Designing a small binder for a flavodoxin

How does a small helical protein hold on to a surface that mixes oily and charged groups? This site on a flavodoxin from Coprobacillaceae, formed by helices, loops and a strand, offers aromatic and aliphatic side chains beside basic and acidic ones. A binder must cover the nonpolar patches while compensating any polar group it takes out of water.

Target sequence: MKIAIIYDSLTGNTKMLAQHIEMTCQNEEIVYIGKPKEIQADLYFIGSWTDKGNCSESIQQYVKTLDNKKIVYFATCGFGGSQTYFDQLKQRFKQILPASTTLVDCFICQGKMPESVKQRYLSLLKKNPDNQQLQLALNNFEQALSHPDQQDLNNLQNLTLQIIHQVKNPQ

Starting binder, 69 residues: MTPAEEAIYRELYEKMLQRNPAGAERIRRLHRQGKSLDEILDAAIEIALSDKPLHDAVVRANMEFEASQ

Predicted starting complex, target first:
Amino acid sequence: MKIAIIYDSLTGNTKMLAQHIEMTCQNEEIVYIGKPKEIQADLYFIGSWTDKGNCSESIQQYVKTLDNKKIVYFATCGFGGSQTYFDQLKQRFKQILPASTTLVDCFICQGKMPESVKQRYLSLLKKNPDNQQLQLALNNFEQALSHPDQQDLNNLQNLTLQIIHQVKNPQ
Amino acid sequence: MTPAEEAIYRELYEKMLQRNPAGAERIRRLHRQGKSLDEILDAAIEIALSDKPLHDAVVRANMEFEASQ
């Protein structure tokens, strides 16, 4: 099966996921891994860091060029601990896809944020020490530091193998 | 601000305007006052604390800013 892995990543979080998908798919024909490019494949793994509640603009523009294709979405997000938000992200991605595409599945996990984000929270806390939202944001930042972690990568690997089996053995 | 920083600011402003017009006005005022992109990002992340999609946009702008340094 011909697989393309297409992603947009600034800090390497989404690249880590893409590289792990590549390793997991080593028994398949990986025709491309990298930034958006016109390429023919049987299955497209499409990856992005979340931006304004969806994938990046470059990824949005790319998926609109796909016709009669099967897609797996993968993404990293700075927020963790909210399956509701991850479900919203998955639904929003599905809504931008051309009608001819099939969204096979999605994988979203937390990814580490830049240290400067923590420093901004700390600076704001000095001005307003009782701000509960800032305290929650700082806790989330600390939670995100280790992500994507080995459990995230193992979960992605298991999902990827399941998807390959499903695409090869449709109901 | 450098031309790269101005582009980052402008994109962030447009995203904020779509979700929080009052917040967009606050960061526009800071920009008109000559504040740095660092100072604008401090205000933007505070505005976005209760809005996860908007916070995603602010963190993206922060990453772009660091990449431009």

The structures here are computed, so read every effect on binding as a prediction. Each step mutates the running best and is compared with it. All mutations are in the binder.

Q: What does I45K do in helix 3?

A: Predicted affinity is far lower. Ile45 lies against the target's Val117, Arg120 and Tyr121, whereas the lysine variant cannot be placed reliably. A positive charge probably suits neither the nonpolar surface nor the neighboring arginine.

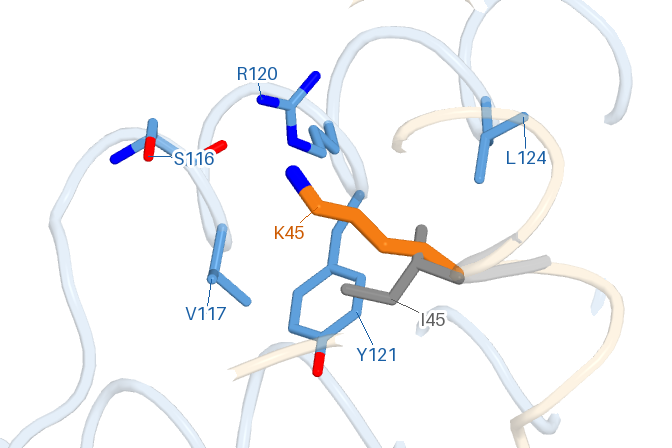
I45K overlaid on the earlier pose near Val117, Arg120 and Tyr121, with the old side chain gray, the new one orange and target residues blue. Here and below, any dashes link polar atoms that lie close in one sampled model; the discussion ignores those that don't recur across predictions.

Q: How about L41Q, a turn earlier?

A: This is a large predicted loss. Leu41 rests on the target's Arg120. Glutamine keeps that contact and adds a hydrogen bond, while binder Arg60 gains a salt bridge to target Asp51. These gains do not explain the result; perhaps leucine better covers the arginine's hydrocarbon stem or supports the binder's fold.

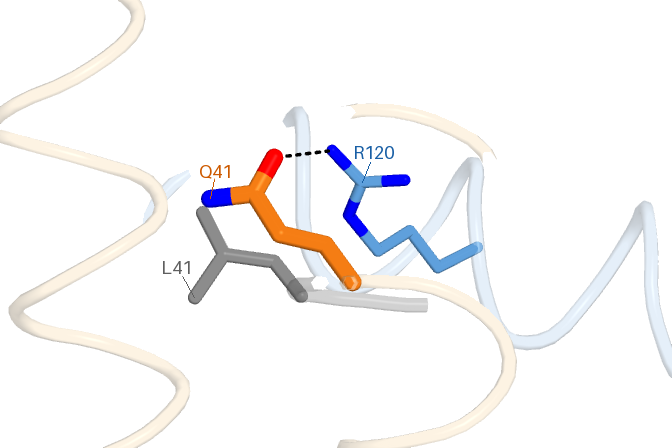
L41Q beside target Arg120.

Q: What follows from R60E/M63F in helix 4?

A: The predicted effect is negative. Glu60 keeps arginine's contact with target Leu10 and reaches Trp49, but brings like charge close to Asp51. Phe63 touches Leu10 and Thr11 but misses Pro114, which methionine reaches. Repulsion, poorer fit or both could be responsible.

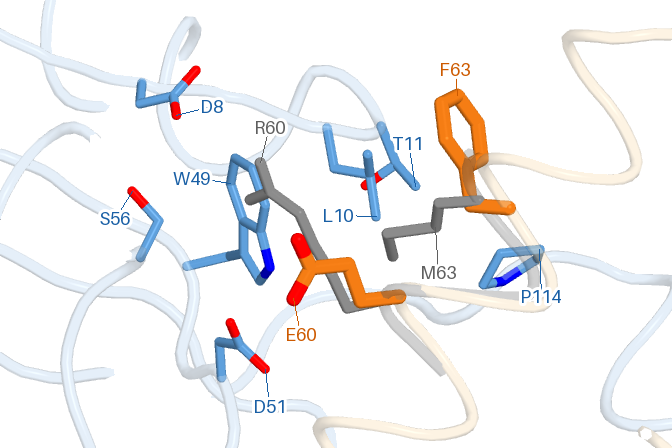
R60E/M63F with target Leu10, Thr11, Trp49, Asp51 and Pro114.

Q: What happens with A57R, also in helix 4?

A: It is predicted to destabilize the complex severely. Ala57 only grazes the target's Lys52, and with arginine no dependable binding arrangement emerges. A long, positive side chain may be both crowded and repelled here.

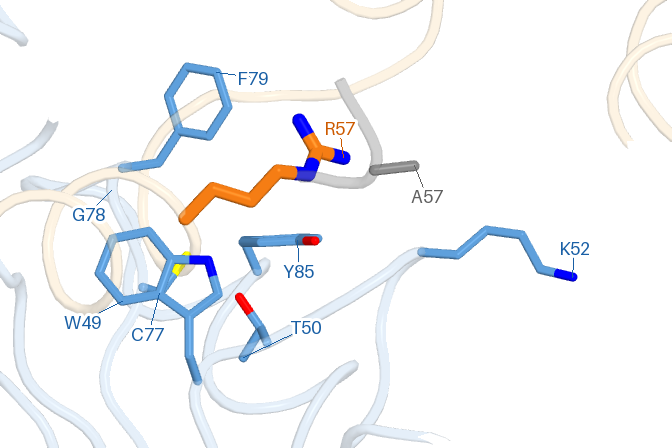
A57R overlaid on the earlier pose near target Trp49, Lys52 and Phe79.

Q: How does D38E/K52D fare, in helices 3 and 4?

A: It is far inferior by the score. Glu38 retains Asp38's backbone hydrogen bond with target Arg120 but loses the salt bridge. Asp52, like the lysine it replaces, meets target Phe79 and Tyr85, where a short acid may be costly to shield from water. Nearby, binder Pro53 and Asp56 lose contacts, and new salt bridges elsewhere do not compensate. Neither mutation can be blamed alone.

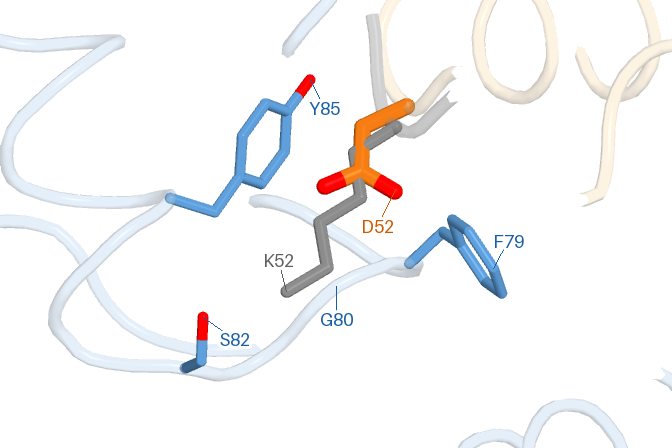
K52D beside target Phe79, Gly80 and Tyr85.

Q: And K52P at that same helix 4 position?

A: Predicted affinity is higher, and this becomes the running best. Proline keeps the contacts with target Phe79 and Tyr85 and adds Gly80. Its uncharged ring plausibly suits the aromatic surface, and its rigidity may help near the start of a helix, where proline is readily accommodated.

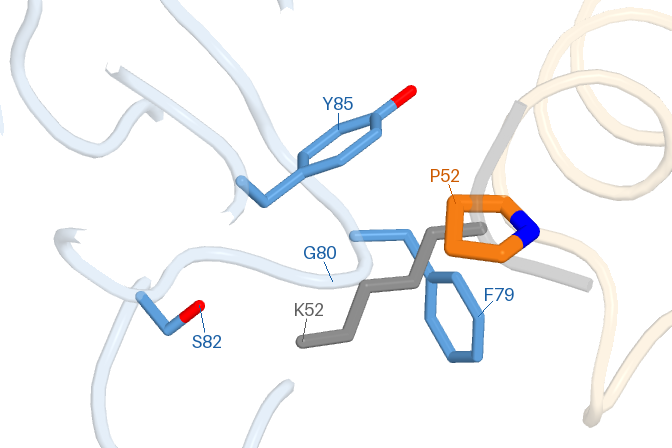
K52P beside target Phe79, Gly80 and Tyr85.

Q: What comes of E11R/L49D, in helices 1 and 3?

A: A large predicted loss follows, with no trustworthy model of the complex. In the running best, Glu11 forms a salt bridge with target Lys52, and Leu49 nestles against Gln133 and Leu134. Reversing the first charge and putting an acid into a nonpolar contact could each do harm.

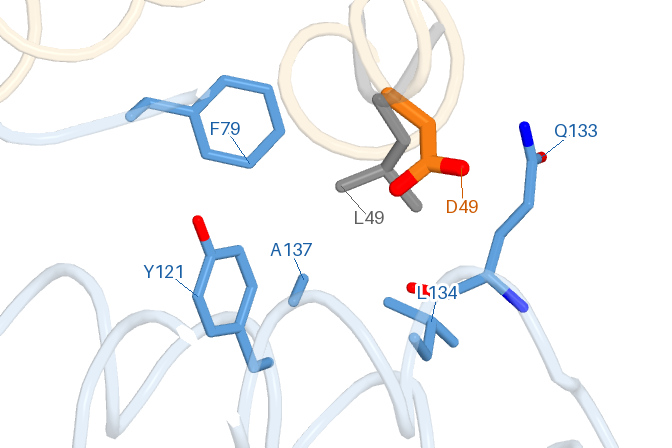
L49D overlaid on the earlier pose near target Phe79, Gln133 and Leu134.

Q: What is the effect of E46Q in helix 3?

A: Predicted affinity is essentially unchanged, and the running best stays. Glutamate and glutamine both lean on target Leu124, suggesting that this contact does not need the charge. Binder Asp56 loses touch with target Thr50 at no evident cost.

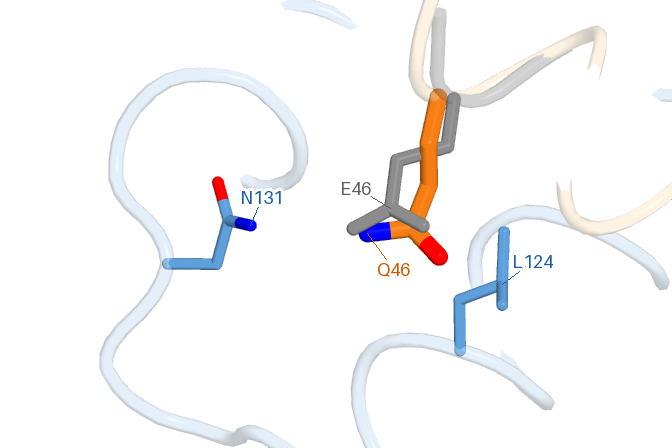
E46Q with target Leu124 and Asn131.

Q: What about M63N in helix 4?

A: The variant is inferior by the score. Methionine spans target Leu10, Thr11 and Pro114, while asparagine merely brushes Leu10 and Pro114. Binder Leu49 gains contact with target Phe79, but a long, flexible, nonpolar chain seems the better fit at position 63.

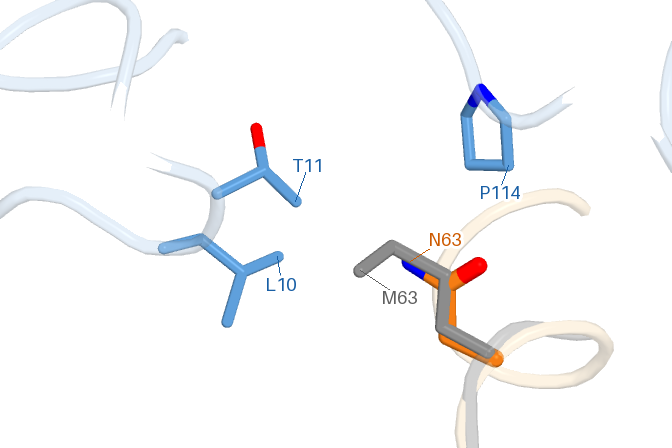
M63N with target Leu10, Thr11 and Pro114.

Q: Where does D38Q/D56V lead, in helices 3 and 4?

A: The predicted effect is strongly negative, and the binder's placement becomes uncertain. Gln38 cannot make Asp38's salt bridge to target Arg120. Asp56 sits against the target loop from Thr50 to Lys52 and hydrogen bonds to the backbone of Lys52 and Gly53, which valine's side chain cannot do. Either loss might account for the outcome.

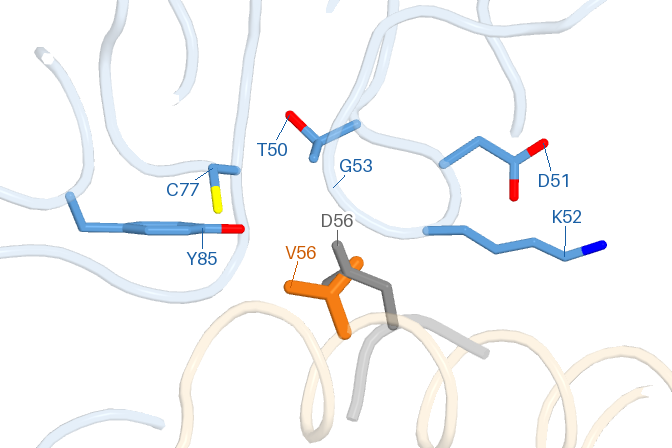
D56V with target Thr50, Asp51, Lys52 and Gly53.

Q: And P52N/D56M, both in helix 4?

A: Predicted affinity falls far lower, and the model finds no convincing position for the binder. The pair removes proline's ring from target Phe79, Gly80 and Tyr85, and aspartate's grip on the loop backbone. The previous step also replaces Asp56, which hints at its importance, though neither step isolates it.

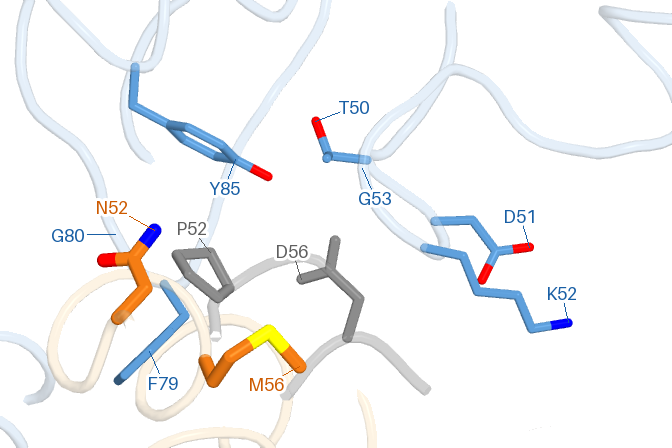
P52N/D56M overlaid on the earlier pose near target Lys52, Gly53, Phe79 and Tyr85.

Q: What does L41Q do with Pro52 in place?

A: It is predicted to destabilize the complex. Gln41 again touches and hydrogen bonds to target Arg120. Binder Asp42 and Ile45 gain contacts, but Asn62 loses its hydrogen bonds to target Ser116 and Arg120. In both backgrounds, the predictions prefer leucine despite glutamine's added bond.

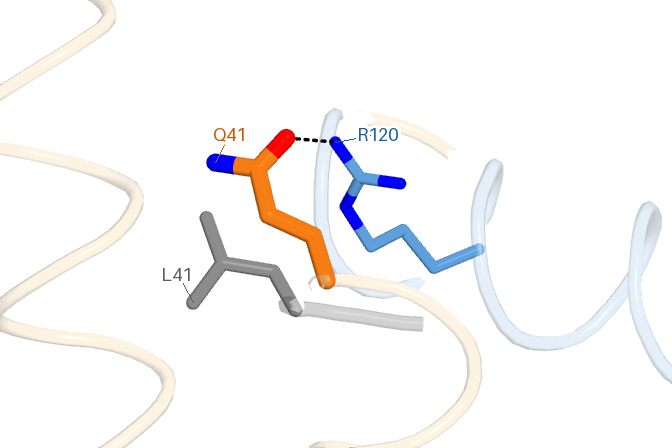
L41Q next to target Arg120.

Q: How does K15Y/N62D compare, in helices 1 and 4?

A: It brings a predicted gain, and both mutations join the running best. Tyr15 lies against target Lys52 as lysine does, without the like charge. Asp62 keeps asparagine's hydrogen bond to target Ser116 and turns the one to Arg120 into a salt bridge. Binder Glu66 trades its Ser116 hydrogen bond for a salt bridge to Arg120, and Pro52 loses contact with target Gly80. Better charge matching is a plausible reason, but the credit cannot be divided.

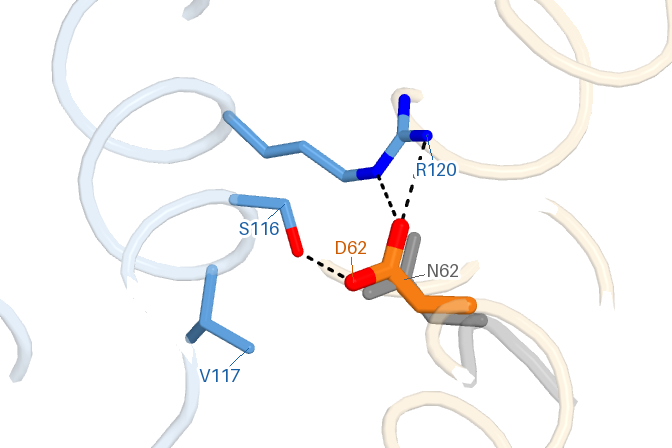
N62D with target Ser116, Val117 and Arg120.

Q: What does Y15D then do in helix 1?

A: The predicted effect is about neutral, so tyrosine stays. Aspartate keeps the contact with target Lys52 and adds a salt bridge. That bridge may only repay the cost of taking charges out of water, and the aromatic ring appears dispensable.

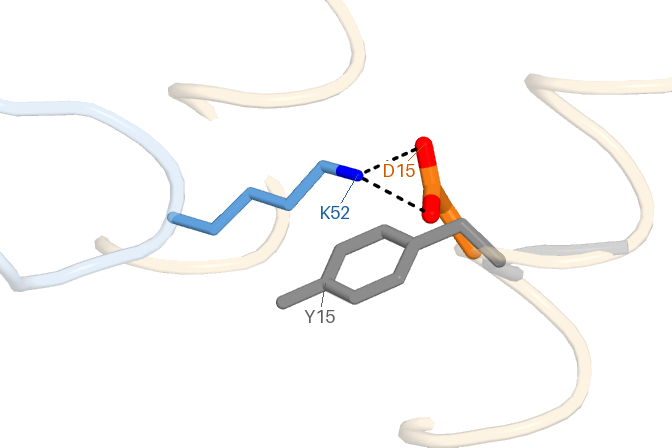
Y15D beside target Lys52.

Q: And E46V in helix 3?

A: It is about level by the score and is not retained. Valine also meets target Leu124. Binder Asp42 gains a salt bridge to target Lys127, while Glu66 loses its bridge to Arg120 and Met63 its contact with Thr11. With glutamate, glutamine and valine faring alike, position 46 looks tolerant.

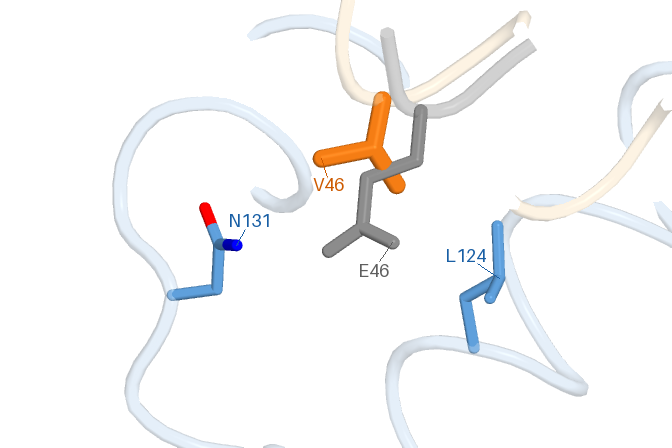
E46V with target Leu124 and Asn131.

Q: What results from S50V/H55N, in a loop and helix 4?

A: Predicted affinity is lower. Val50 makes fuller contact with target Gln133 than serine does. Asn55 still touches Phe79 but lacks histidine's hydrogen bond to Tyr121. Binder Asp56 also lets go of target Lys52 and bonds to Tyr85, and Glu66 loses its Arg120 bridge. The missing bonds may outweigh the gains, though the mutations are not tested separately.

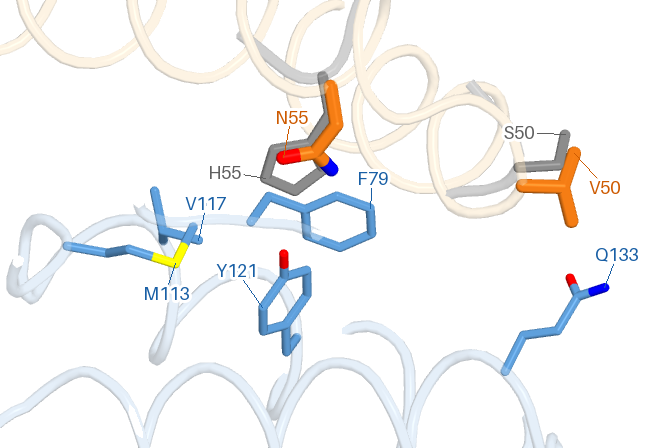
S50V/H55N with target Phe79, Tyr121 and Gln133.

The best design overall carries K15Y/K52P/N62D. Its predicted affinity is far higher than that of the start, and its interface is modeled with confidence.

Final sequence: MTPAEEAIYRELYEYMLQRNPAGAERIRRLHRQGKSLDEILDAAIEIALSDPPLHDAVVRADMEFEASQ

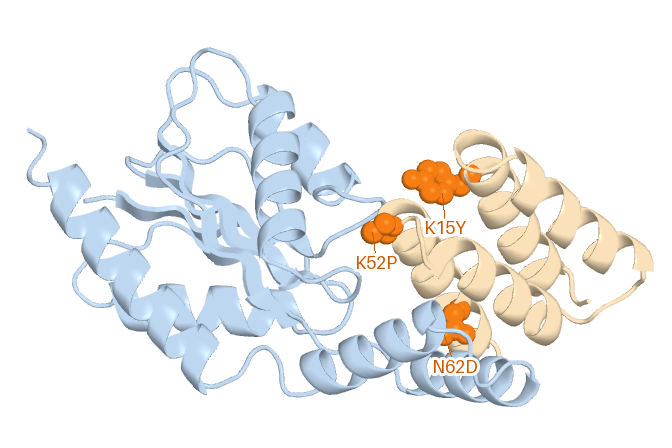
The final complex, with the target pale blue, the binder pale orange and side chains that differ from the start as orange spheres.

What does this target want? The predictions favor nonpolar side chains on binder helices 3 and 4: Leu41 and Ile45 by target Arg120 and Tyr121, Pro52 on Phe79 and Tyr85, and Met63 across Leu10, Thr11 and Pro114. Leu49 and Val59 add similar contacts, though neither is tested alone.

The favored model rings target Arg120 with the binder's acidic Asp38, Asp42, Asp62 and Glu66. Binder Asp56 hydrogen bonds to the loop backbone and His55 to target Tyr121, roles supported only by paired mutations. Binder position 46 is permissive, and position 15 takes tyrosine or aspartate.

The predictions argue against positive charge at binder positions 45 and 57, against polar amides at 41 and 63 and, less certainly, against an acid at 60 near target Asp51. They favor keeping Ala57 small, and they give no automatic reward for an extra hydrogen bond or salt bridge.